Engineer: This site on bacterial chromate reductase mixes aromatic and other nonpolar side chains with charges and exposed backbone. A binder has to cover the greasy parts without leaving polar groups buried and unpaired.

The target is: MNAASDNNQDIKILAFAGSLRSGSYNKAILRAAKKLAPKSMNIHIFDLEGIPLYNADVEANGDPGRVMEFKEAIRRSDGLLIATPEYNHGVPAVTKNAIDWASRPAKNAPLNEKPVGILGASPGRTGSARGQSQLRQAFEFTNSYCMPQPEILVSLAHKKFDNDGALTDETTRKYLEKYLEALYDWINKFSDQ

The starting minibinder is: STRYGDSSEEYDKANRRRIYDYLKRRWDYLKSLDDDDEDKENGLRRFKRYAKAVYLFVEKNDPNEAFREQIKRFYEYVKNN

Here is the predicted structure of the unmutated complex.
Amino acid sequence: MNAASDNNQDIKILAFAGSLRSGSYNKAILRAAKKLAPKSMNIHIFDLEGIPLYNADVEANGDPGRVMEFKEAIRRSDGLLIATPEYNHGVPAVTKNAIDWASRPAKNAPLNEKPVGILGASPGRTGSARGQSQLRQAFEFTNSYCMPQPEILVSLAHKKFDNDGALTDETTRKYLEKYLEALYDWINKFSDQ
Amino acid sequence: STRYGDSSEEYDKANRRRIYDYLKRRWDYLKSLDDDDEDKENGLRRFKRYAKAVYLFVEKNDPNEAFREQIKRFYEYVKNN
């Protein structure tokens, strides 16, 4: 064992896209992130399918199975990576619903003190800018630690992925690699704290 | 760069302002809570962790010296209060 191994710990990242659609560019950007991530970053992509709308009456009878799986995956992670689209100038219902469940129960929520990275992709020109901004605002209340910068807003996403969903744009790949380095550093600022 | 896409000096300035405004707003809110509020002690502890992380992160990564100094002064004030 050497001193480098004590400072080079693998981190577990729970990632999810704010979309249920199989062809979503936000799912594609997460797959690209997982492929580009250094070996020290273990990205697990969680599919939000099967998570019901948040309902306090449902919660009172015990978390549904998919919600339990989602919360436990968050708890086991060292940080989150969330790729959100933008619908109607804001965060999509699917994205917000995931946060609403993961913020429960308030006193011991999986989101408490969790480092978070946000990015987004869109065929439009804004790269989900307003959706990301609303999501940041939600995390101000959940006591989560959103990485302040950099931001990634992938505009014109239909030109940056091939028909199989693989990232083909070199500029986007380069920035995604740098984003992941920043996220690794961000998450590690909360280790053993 | 603080953004991938159609980045500009105006965007970087706005993003830096967003970061500082959040720090200031959150600090002021937490300090305004009654001392016997159950959430005050834990909220201040969490905020100081976040503020320290932001300070260290900005010092390492942001090329703007004035912004780095702004965040440093803010964190030093928070740490001592």

Analyst: All structures and binding effects here are computed rather than measured, and may be mistaken. Residues numbered above 100 are the target's; the rest are the binder's. Each variant is compared with the reference, the best design so far.

Engineer: Binder R26 hydrogen-bonds to target N143, and V58 grazes Q149. Is binding preserved in R26K+V58I?

Analyst: Preserved and predicted to improve, so this becomes the reference. K26 bonds to the E140 backbone, and the larger I58 rests against Q149. Either mutation could be responsible.

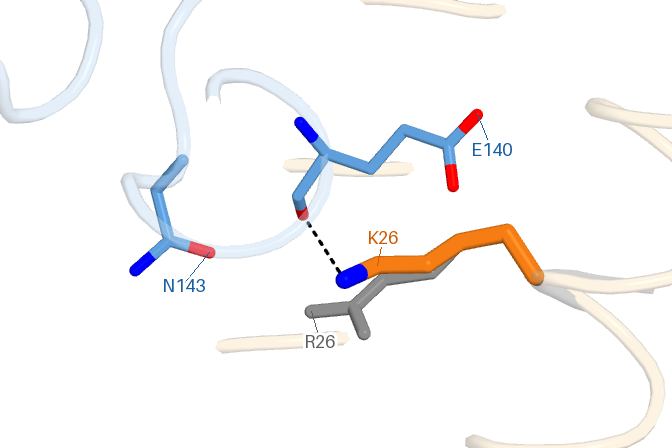
R26K is shown near target E140 and N143, with the old side chain gray, the new one orange and target residues blue. Only one of the repeated predictions is pictured each time, with dashes for its possible hydrogen bonds; the text goes by what most predictions agree on, which may be fewer bonds.

Engineer: I19 sits against P148, and I58 against Q149. Is binding impaired by I19N+I58N?

Analyst: Yes, impaired in the prediction. N19 still meets P148, but N58 hardly reaches Q149, and R18 loses its bond to the P148 backbone. Polar amides probably replace this nonpolar packing poorly.

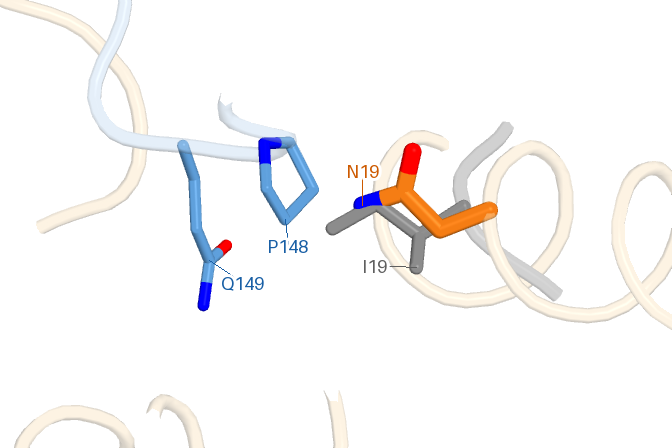
I19N is shown with target P148 and Q149.

Engineer: In the second helix, A53 touches W186, K189 and F190, while F57 spans a patch including M147, P148, Q149 and W186. Would A53G+F57H outcompete the reference?

Analyst: Plausibly not; they are modelled as evenly matched, so neither mutation is kept. G53 gives up most of its packing. H57 covers less surface but hydrogen-bonds to the Q149 backbone, which may compensate.

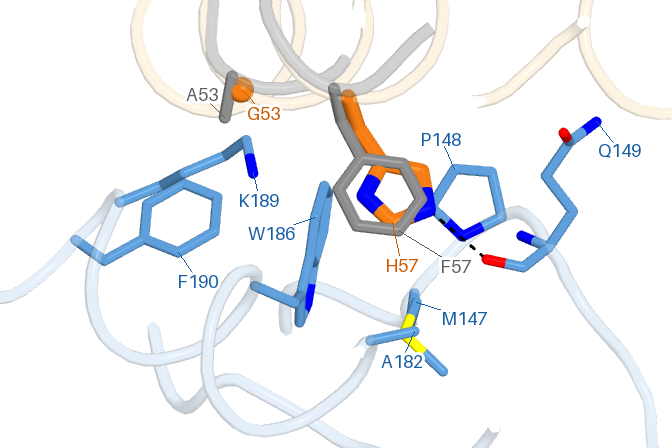
F57H+A53G is shown with target M147, P148, Q149, W186, K189 and F190.

Engineer: Y4, in the opening loop, pairs backbones with L153, while N15 in the first helix skims P148, Q149 and E151. Does Y4K+N15L outperform the reference?

Analyst: No, they are predicted to perform alike, and the reference stays. L15 remains peripheral, K4 has no stable contact, and T2 and R3 lose contacts too. The loop's hold may contribute little.

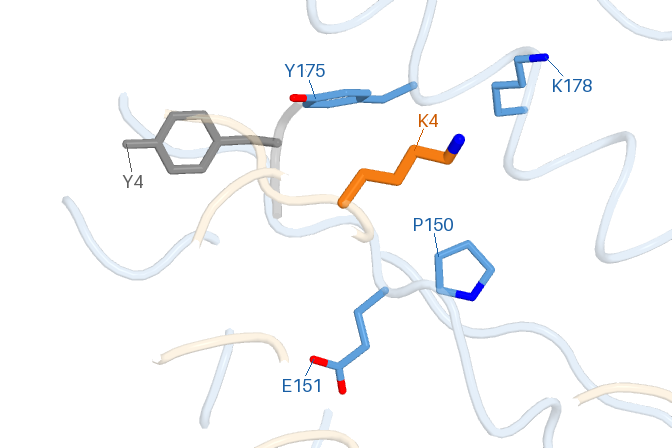
Y4K is shown near target P150, E151, Y175 and K178, with the old binder laid onto the new pose.

Engineer: Y50 lies against Y145 and W186 and hydrogen-bonds to the C146 backbone; I19 meets P148. Is binding preserved in I19M+Y50L?

Analyst: No, predicted binding is reduced. M19 reaches both P148 and Q149. L50 keeps the aromatic neighbours but has no hydroxyl to offer C146. That is a likely cost, though methionine may share the blame.

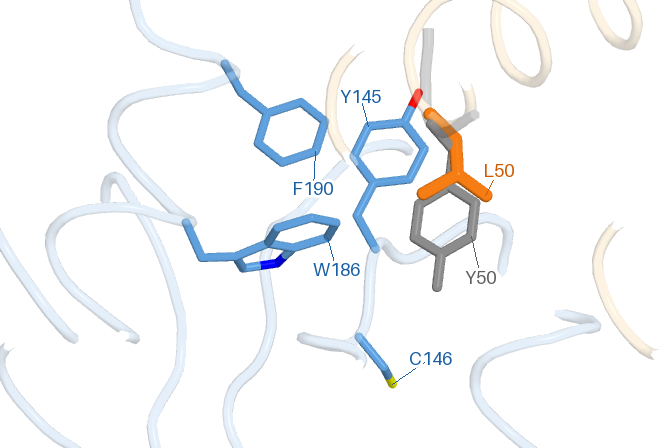
Y50L is shown with target Y145, C146, W186 and F190.

Engineer: Y4 pairs with L153, and Y22 in the first helix leans on E140. Is binding impaired by Y4L+Y22K?

Analyst: Yes, it is computed to weaken. L4 shifts onto V154, T171, T172 and Y175. K22 touches E140 without forming a salt bridge, and R18 stops packing against R136. A nearby opposite charge apparently guarantees no gain, though neither mutation is isolated.

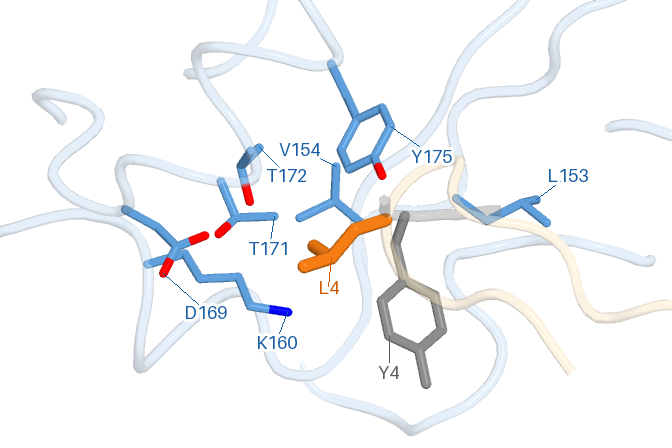
Y4L is shown with target L153, V154, T171, T172 and Y175.

Engineer: T2 pairs backbones with E151, and R46 in the second helix rests on E113 and N143. Would T2G+R46I outcompete the reference?

Analyst: Plausibly not; the predictions are level, and the reference stands. G2 lets go, while I46 keeps both neighbours and adds Y145. A loss and a gain may cancel.

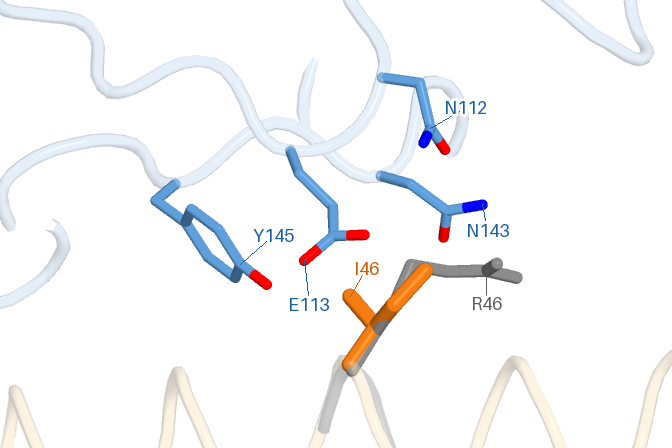
R46I is shown with target N112, E113, N143 and Y145.

Engineer: R18 in the first helix lies against R136 despite their like charges, and bonds to the P148 backbone. T2 pairs with E151. Does T2W+R18E outperform the reference?

Analyst: No, it is predicted to underperform by a wide margin. W2 trades backbone pairing for packing on I152 and Y175. E18 bonds to S133 but loses P148 and sits near negative E151. Charge reversal may simply introduce a different repulsion, and the tryptophan could also hurt.

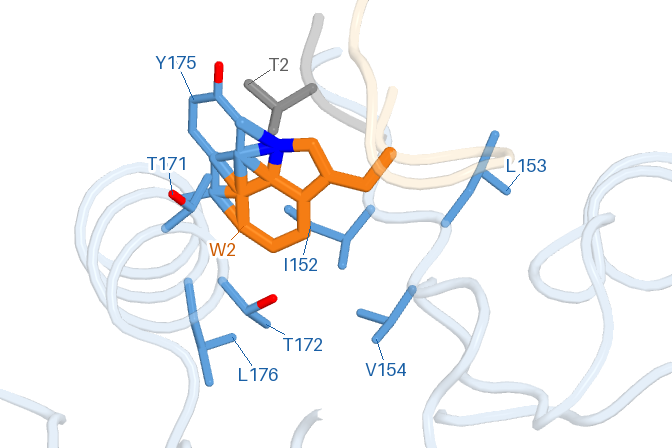
T2W is shown near target I152, L153 and Y175, with the old binder laid onto the new pose.

Engineer: N15 only brushes P148, Q149 and E151, while R18 contacts R136 and P148. Is binding preserved in N15K+R18E?

Analyst: No, it is expected to fall. K15 forms a salt bridge with E151 but approaches positive R136, and E18 again swaps P148 for S133. The shared R18E is the natural suspect.

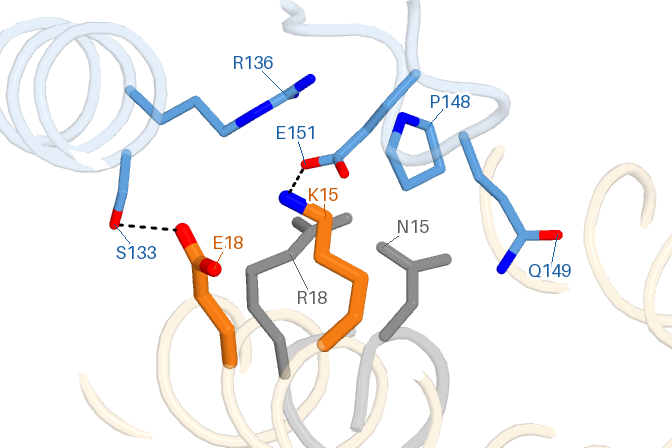
R18E+N15K is shown with target S133, R136, P148, Q149 and E151.

Engineer: V54 in the second helix touches W186, and R18 has those same partners. Is binding impaired by R18D+V54F?

Analyst: Yes, severely, according to the prediction. D18 finds no lasting partner, and F54 contacts P148 instead of W186. This again suggests an acid cannot replace R18, although the bulk of F54 may add to the loss.

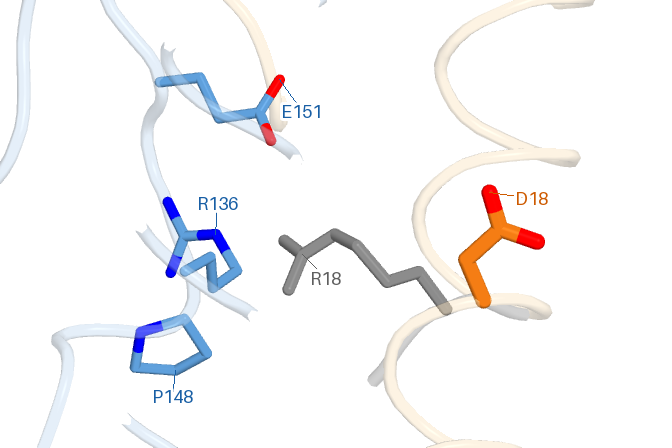
R18D is shown with target R136, P148 and E151.

Engineer: Y22 rests on E140, and K60 forms a salt bridge with D185. Would Y22H+K60P outcompete the reference?

Analyst: Plausibly not; predicted binding is similar, so the reference holds. H22 keeps a ring against E140. P60 loses the bridge, but R18 gains one with E151 and R46 with E113, perhaps compensating. Proline may be tolerated because the helix is ending.

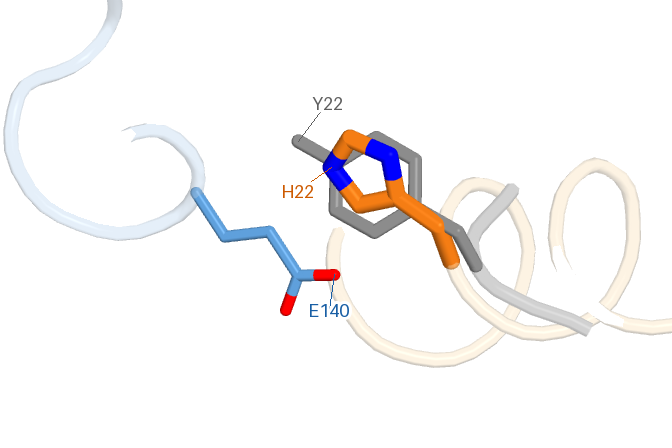
Y22H is shown with target E140.

Engineer: R46 contacts E113 and N143, and F57 covers the patch around M147 and W186. Does R46I+F57H outperform the reference?

Analyst: Yes, it is predicted to bind better, and both mutations carry forward. I46 adds Y145, H57 bonds to the Q149 backbone while retaining M147, P148 and W186, and R18 bridges to E151. Each mutation also appears in a level variant alongside a glycine, which may mask a benefit there. Their separate shares are unknown.

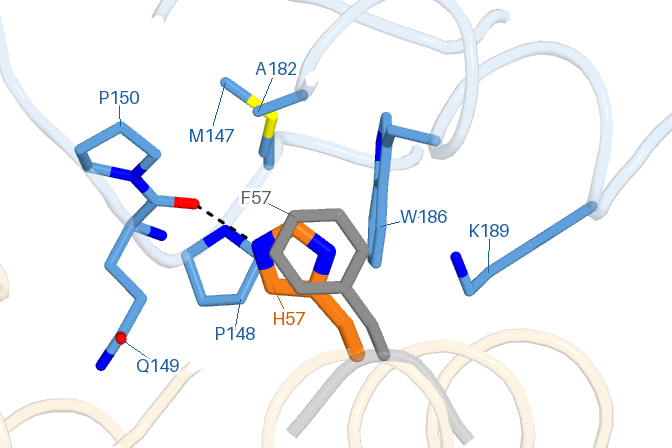
F57H is shown with target M147, P148, Q149 and W186.

Engineer: R49 in the second helix bridges to E113 and D192, touches Y145 and F190, and bonds to the F190 backbone. N15 still skims the surface near E151. Is binding preserved in N15Q+R49K?

Analyst: Yes, essentially preserved in the model, leaving the reference unchanged. Q15 reaches E151, while K49 retains only the E113 bridge and Y145 packing, which may be the contacts that matter most here.

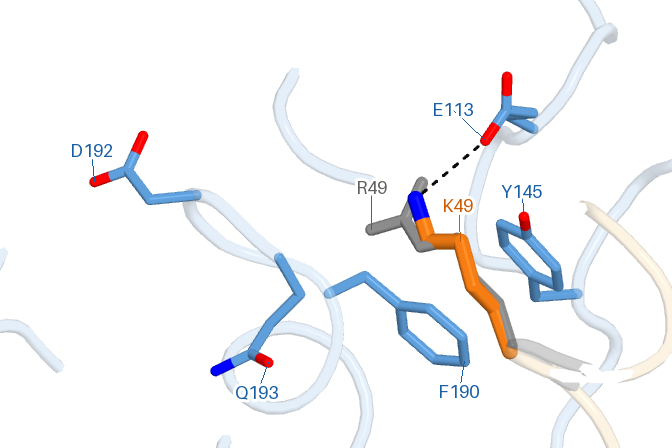
R49K is shown with target E113, Y145, F190, D192 and Q193.

Engineer: S1 grazes Q149 and P150, and I19 sits on P148. Is binding impaired by S1G+I19V?

Analyst: No, predicted binding is preserved, though neither mutation is adopted. G1 makes no stable contact, V19 still covers P148, and N15 gains a bond to that proline's backbone. A smaller branched side chain seems sufficient.

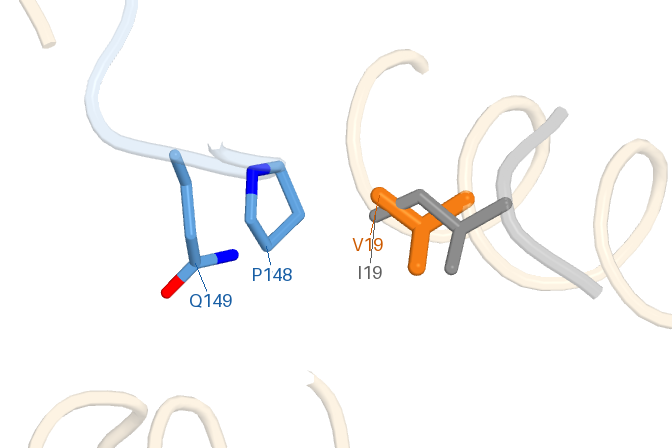
I19V is shown with target P148 and Q149.

Engineer: Y11 in the first helix hydrogen-bonds to E151, which N15 scarcely reaches. Would Y11A+N15V outcompete the reference?

Analyst: Yes, the prediction suggests it would, and it becomes the reference. A11 loses contact, but V15 and R3 settle against E151, and Y4 reaches Y179. Removing the tyrosine may let the loop seat more closely, though valine could equally be responsible.

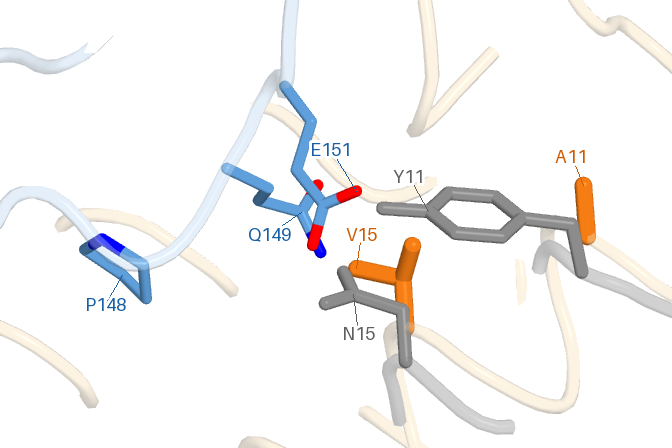
N15V+Y11A is shown with target P148, Q149 and E151.

Engineer: Which design ranks best overall?

Analyst: The one carrying Y11A+N15V+R26K+R46I+F57H+V58I. It is predicted to bind far better than the start, with a confidently modelled interface.

Its sequence is: STRYGDSSEEADKAVRRRIYDYLKRKWDYLKSLDDDDEDKENGLRIFKRYAKAVYLHIEKNDPNEAFREQIKRFYEYVKNN

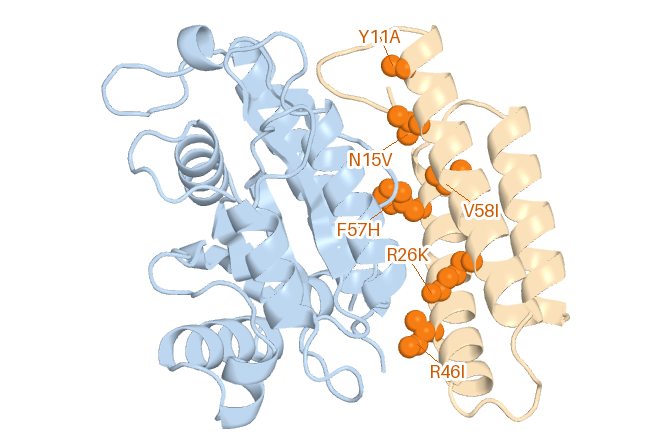
The final complex has the target in pale blue, the binder in pale orange and side chains that differ from the start as orange spheres.

Engineer: What does this target want from a binder?

Analyst: The predictions favor packing combined with hydrogen bonds to the target's loop backbone: tyrosine at binder position 50 for C146, arginine at 18 for P148, and histidine at 57 for Q149. Around these, they favor branched nonpolar side chains at 15, 19, 46 and 58, small ones at 53 and 54 against W186, and alanine at 11. A ring at 22 and lysine at 26 suit E140, and a positive charge at 49 suits E113. The opening loop and position 60 appear more forgiving.

Above all, the predictions argue against acids at 18. They also disfavor variants with asparagines at 19 and 58, methionine at 19 with leucine at 50, leucine at 4 with lysine at 22, or phenylalanine at 54. Because the mutations come in pairs, each single-position preference remains an inference.